Ranking nanobody variants against a Paenibacillus DUF1878 family protein

The nanobody covered a surface formed by two helices, the loop between them and part of the tail of its target, a DUF1878 family protein from Paenibacillus. Acidic residues lay on one helix and arginines on the other, with nonpolar side chains between them. Every structure and outcome here was computed, and none was measured in a laboratory.

Target sequence: MIILTESLEEKVQRLELYVSLLRQITLEPEQYRLWDWIIANGLNEKQFNEIKNVLKKYVMSLKQETNIPTFDDISTELIQVLSPNEYIANPRGVFQLLRNAVKMAPYQSLQYYLNHTQE

Starting nanobody: QVQLQESGGGLVQAGGSLRLSCAASGSISSFLSLGWYRQAPGKEREFVAAILKSGKTTFRDSVKGRFTISRDNAKNTVYLQMNSLKPEDTAVYYCAAFDSYSSDSTTYWGQGTQVTVSS

Backbone model:
């Protein structure tokens, strides 16, 4: 007996719909802006963990009194993590990531980078 | 408005080298980043390499150590030196430039140049 059900492509489409509806239902996206941004850009668990590691590293680096890393320093690391995604693996995508990150308590100090982009 | 034109693509044996050029119609010294992206048949376009305004470079993991990126501001040209080419590097390569952090800004794209790596 063969039960013809949802194809793999149809299942993916249904799950993408459910994720979209769950994003709308999420209680307080402002408190979790970076997680929302990660989901919206389709980032995987490896990228999620690497982003957290990079952000933590730069939060710690901002406690230094000299030789503070620049926006281009964090950009080169984050662009590599965000690849291969063409839409966000660039300085604009890094800026968007940081704008969402600074809304979360562990990453508030990264506001420094949003204020000190290379002009 | 800046226009970008890629050249230097072609057919090459695995293990070989190619140098891609991206000529800009205007000054490139003020862009936040200049980069290379590629699209293989049936796949999404993906990040390859970028050079930021500071001169720092970044690469996707799969090309680190094999590809280098450089620019000549006097010639308004960006280069991608591709060494130790593999069949997996076969794609259309696009040059891209980013002039602003604003989500409203236009990303400048070239028309693409075909790179084919035969085994």

Numbering runs sequentially along each chain, with no antibody scheme. Initially, the binder's CDR2 loop lay along target D72, D73 and T76, its framework covered the stretch from I79 to A89, and CDR3 reached F71, P91, R92 and F95. Each candidate was made by swapping binder residues in the reference, the best design so far, and was ranked against it.

1. S100Q/S102D ranked lower than the starting design. Binder S100 had only grazed target R92, while S102 had hydrogen-bonded to it through the backbone. The candidate could not be placed reliably, so the effect of each CDR3 swap remained unclear.

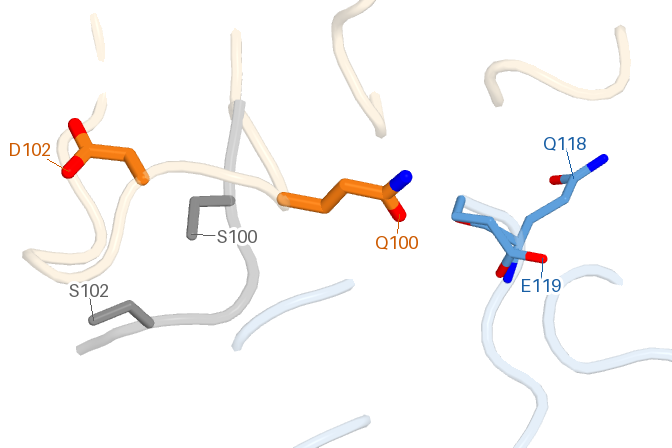
S100Q/S102D is overlaid on the reference pose near target Q118 and E119, with old side chains gray, new ones orange and target residues blue. In every panel, a dashed line is a polar contact in that particular model; the text goes by what most predictions agree on, which may be fewer bonds.

2. S100D/S105D also ranked lower. Binder S105 had formed a hydrogen bond with target R92, and S100 had brushed it. Aspartate can pair with arginine, but that requires suitable geometry, and no dependable pose emerged to show such a pair.

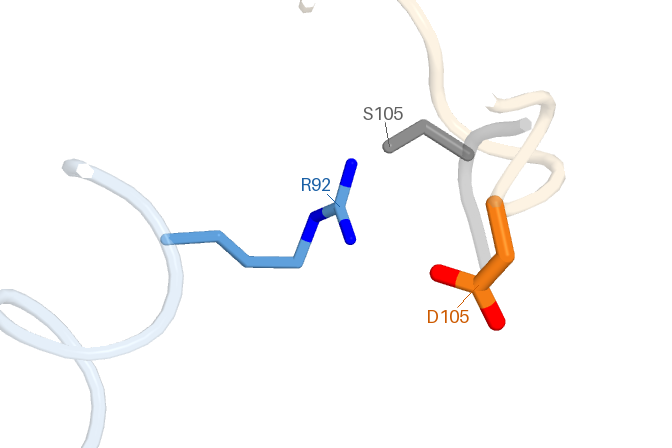
S105D is laid onto the reference pose beside target R92.

3. With K53L/Y101M, the candidate ranked lower. Binder K53 had scarcely met target D72 and Q118, whereas Y101 had rested against F71, P91, F95 and T117. Disturbing that packing may have mattered, but the swaps came together and the new pose was uncertain.

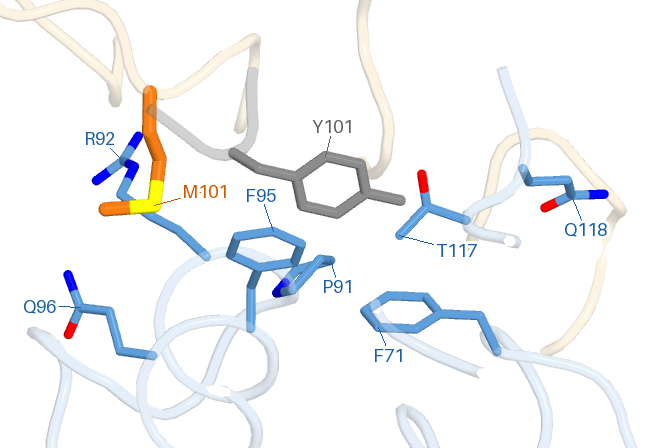
Y101M is superimposed on the reference pose among target F71, P91, F95 and T117.

4. F98D/T106D ranked lower, leaving the start as the reference. Binder F98 had packed against target N90 and R92, with T106 just reaching R92. The candidate had no trustworthy placement. Possibly the added negative charge could not make up for the loss of the broad ring.

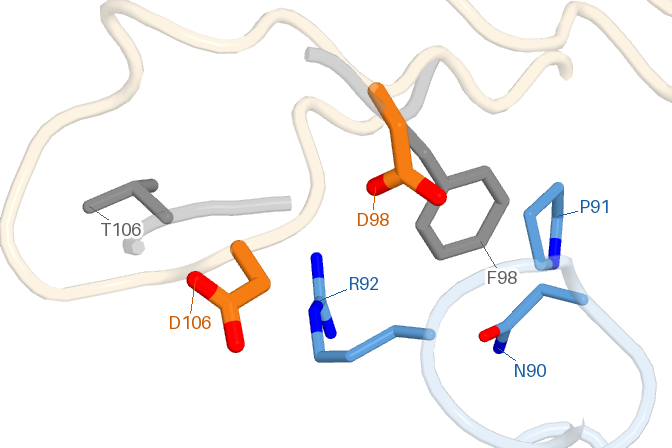
F98D/T106D is shown on the reference pose with target N90, P91 and R92.

5. L34V/S103D ranked higher and became the reference. Binder S103 had made only glancing contact with target R92 and Q96, but D103 hydrogen-bonded to Q96 and formed a salt bridge with R99. In CDR1, neither L34 nor V34 touched the target consistently. The new charge pair was the likelier cause, although this candidate did not separate the swaps.

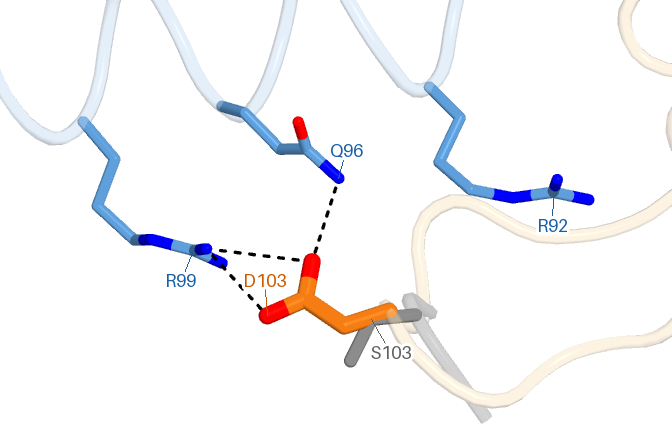
S103D is shown with target R92, Q96 and R99.

6. L32M/K56R ranked far lower. Binder L32 in CDR1 had leaned on target P91, and K56 in CDR2 had lain against D72 and D73, forming a salt bridge with D73. Both swaps preserved chemical class, yet the candidate found no convincing pose, suggesting that shape mattered at one position or both.

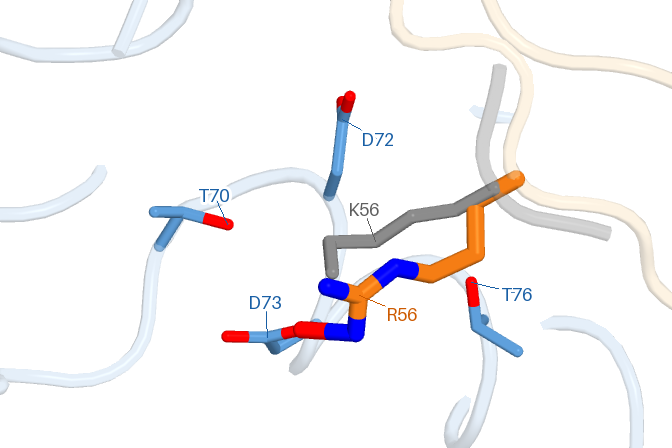
K56R is overlaid on the reference pose near target D72, D73 and T76.

7. The single swap Y101F ranked higher and was carried forward. Binder F101 kept the tyrosine's contacts with target F71, P91, F95 and T117, and binder K53 gained a hydrogen bond to target Q118. Removing the hydroxyl may have spared a polar group an unfavorable place in this largely nonpolar patch.

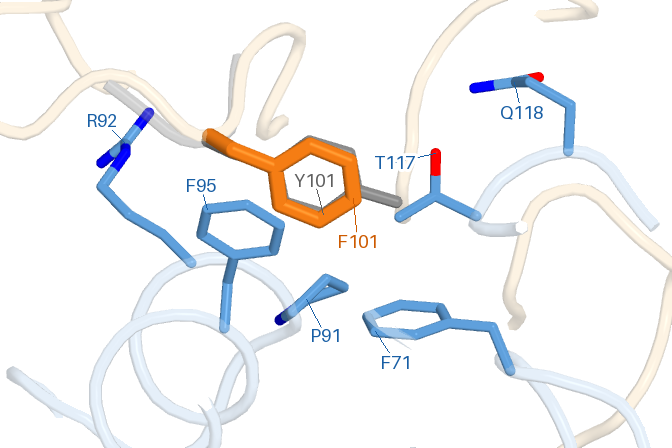
Y101F appears among target F71, P91, F95, T117 and Q118.

8. D103G produced a much lower ranking. Glycine made no lasting contact, giving up the hydrogen bond to target Q96 and the salt bridge with R99. Binder S102 also lost its backbone hydrogen bond to target R92. This isolated swap supported a role for the aspartate, though glycine may also have loosened CDR3.

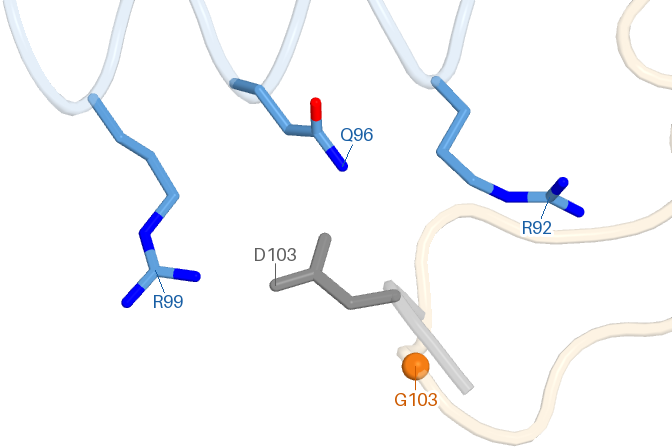
D103G is shown beside target R92, Q96 and R99.

9. S100Y ranked far lower too. In the reference, binder S100 by now made a backbone hydrogen bond to target R92. The tyrosine candidate could not be positioned with confidence. A bulky ring may have been incompatible with the loop shape that serine allowed.

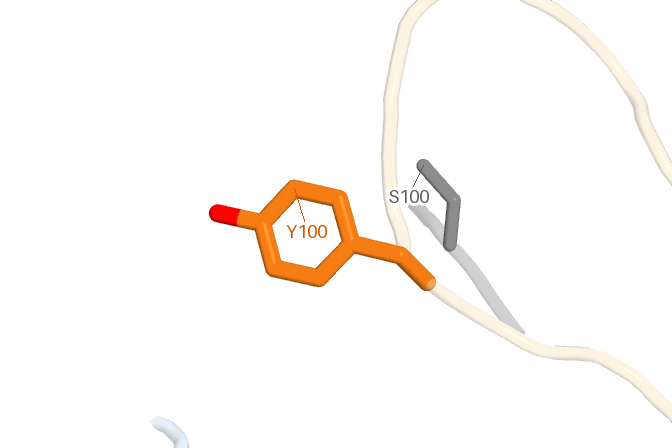
S100Y is laid onto the reference pose, with no target residue near enough to draw.

10. The CDR2 pair L52R/K56Y ranked much lower than the reference. Binder L52 had packed against target D72, S75 and T76, while K56 had paired with D73. No reliable pose resulted. Moving the positive charge to position 52 apparently did not replace what leucine and lysine had offered this acidic helix.

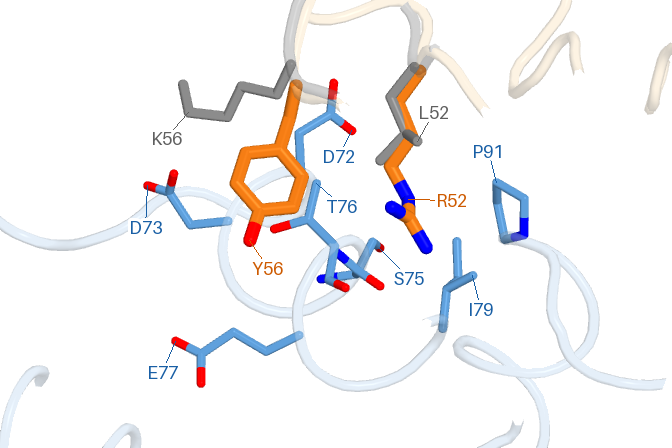
L52R/K56Y is superimposed on the reference pose along target D72, D73, S75 and T76.

11. With F101S, the ranking fell far lower. The binder's ring had spanned target F71, P91, F95 and T117, and the serine candidate's placement was unresolved. Serine was probably too short to cover this patch.

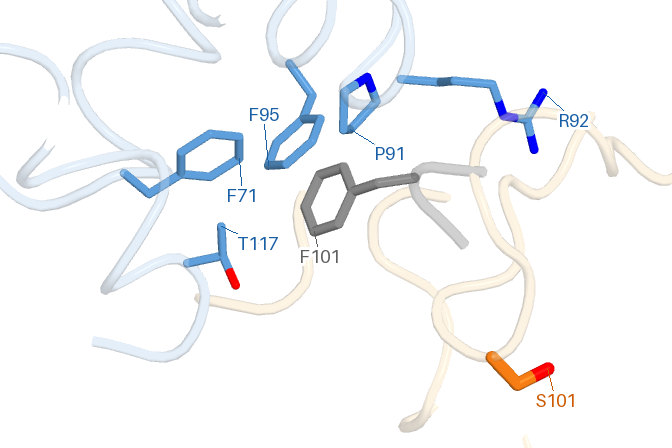
F101S is overlaid on the reference pose among target F71, P91, F95 and T117.

12. S33N/S100T likewise ranked far lower. In CDR1, N33 packed against target P91 as serine had. Binder T100, however, only skimmed P91 and lacked the backbone hydrogen bond to R92. Binder L32 lost target P91, K53 lost its bond to target Q118, and F98 shifted from target R92 to P91, while binder E44 met target M1. Threonine's branching may have distorted CDR3, but either swap could have contributed.

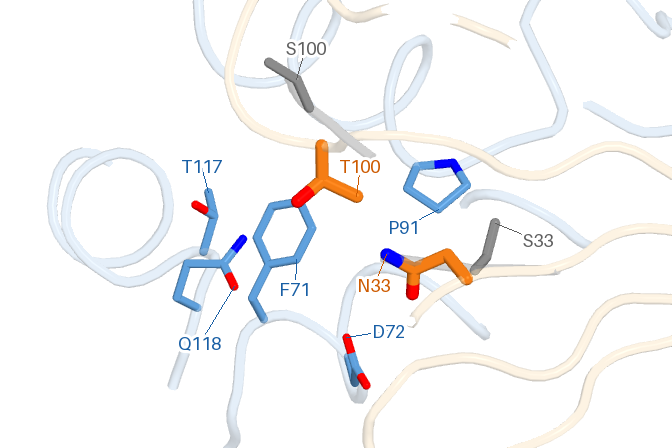
S33N/S100T is shown near target F71, D72 and P91, with the old binder laid onto the new pose.

13. K53R ranked lower and was not kept. Binder K53 had hydrogen-bonded to target Q118, whereas arginine merely rested against it. Framework F47 also lost its packing against target P84. Since the charge was unchanged, the broader tip of arginine may have fitted less well.

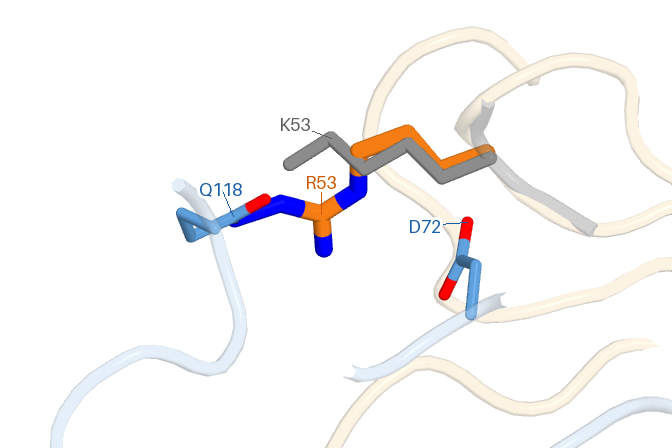
K53R appears beside target D72 and Q118.

14. S33D/F101K ranked higher, making it the new reference. Binder K101 retained target F71 and T117, gave up P91 and F95, and formed a salt bridge with D72. Lysine's long carbon chain plausibly supplied packing while its tip reached the acid. Binder F98 now touched target P91, and S102 and D103 covered target F95. Binder D33 stayed against P91 but sat near the like charge of D72. Binder L32 lost its P91 contact, and K53 and S100 lost their hydrogen bonds to target Q118 and R92, respectively. Neither swap could be credited alone.

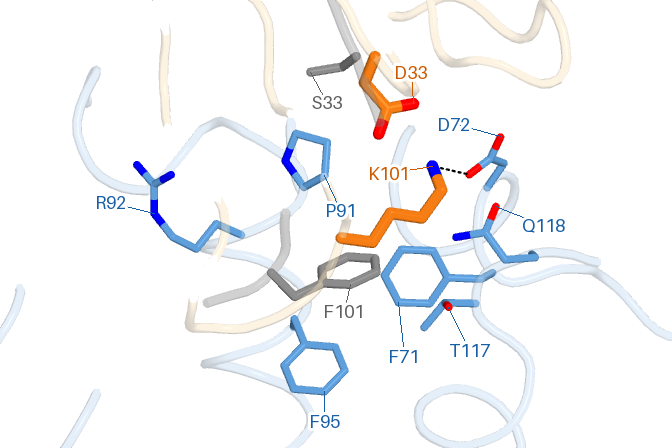
S33D/F101K is shown with target F71, D72, P91, F95 and T117.

15. D103W ranked lower. Binder D103 had packed against target F95 and R99 and paired with the charge of R99. Tryptophan instead spread over F71, P91, R92, F95 and T117, with a backbone hydrogen bond to R92. Binder K101 lost its packing and salt bridge, suggesting competition for one patch. A new salt bridge from binder K53 to target D72 and a backbone hydrogen bond from S100 to target Q118 apparently did not compensate.

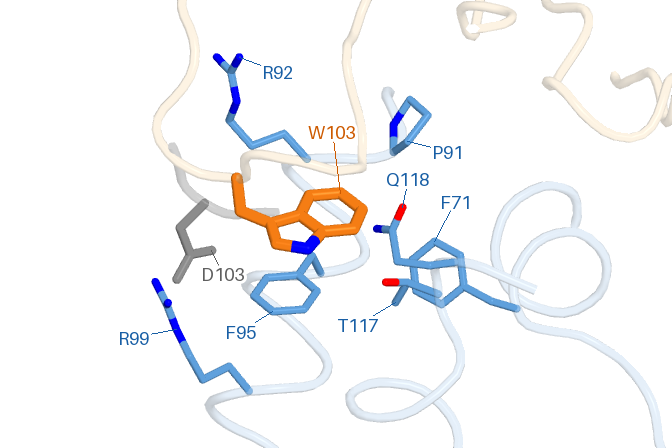
D103W appears among target F71, P91, R92, F95, R99 and T117.

16. T58L/T107S ranked far lower. Binder T58 in CDR2 had hydrogen-bonded to the backbone of target T76 and packed against T76 and I79, while T107 in CDR3 had hydrogen-bonded to target R92. Leucine lacks the hydroxyl that serine retains, which made T58L the likelier cause, but there was no credible pose to check this against.

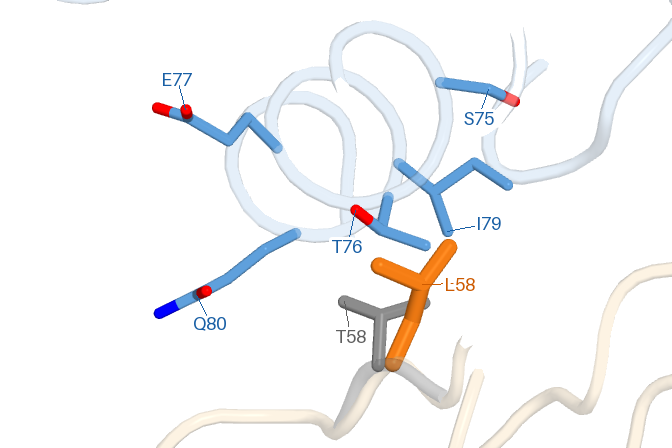
T58L is laid onto the reference pose near target T76, I79 and Q80.

The best design was candidate 14, which carried S33D/L34V/Y101K/S103D relative to the start. It ranked far higher than the start, and its interface was predicted with moderate confidence.

Final nanobody: QVQLQESGGGLVQAGGSLRLSCAASGSISSFLDVGWYRQAPGKEREFVAAILKSGKTTFRDSVKGRFTISRDNAKNTVYLQMNSLKPEDTAVYYCAAFDSKSDDSTTYWGQGTQVTVSS

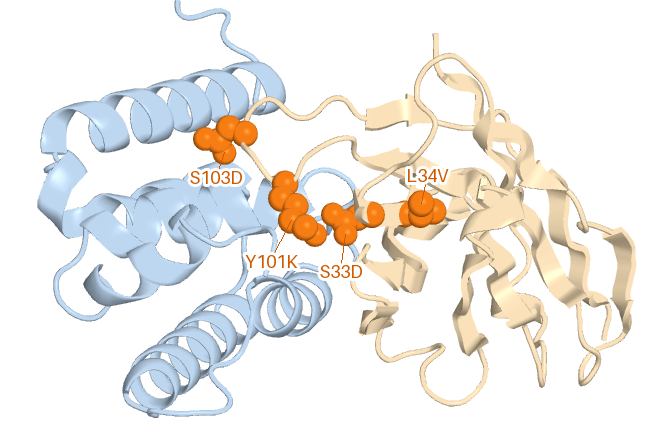
The whole final complex is shown with the target pale blue, the binder pale orange and the side chains changed from the start as orange spheres.

The predictions favored an aspartate at binder position 103, facing target R99, and a side chain at 101 able to reach target F71 and T117. There, phenylalanine ranked above tyrosine, and lysine ranked higher still in company with D33. They also favored keeping L52, K53, K56 and T58 in CDR2, which brought packing, positive charge and a hydroxyl to the acidic side of the site. In CDR3, the best design retained aromatic F98, small S100, and polar S105 and T107 beside target R92, though much of this evidence came from paired swaps. Binder S54 and framework Y37, R45, E46, F47 and D61 completed the modelled interface but were never varied.

The predictions disfavored serine at 101, glycine or tryptophan at 103, arginine at 53, and every candidate that enlarged S100. Candidates with aspartates at 98, 100, 102, 105 or 106 also ranked lower, so a nearby target arginine was not sufficient reason to add an acid.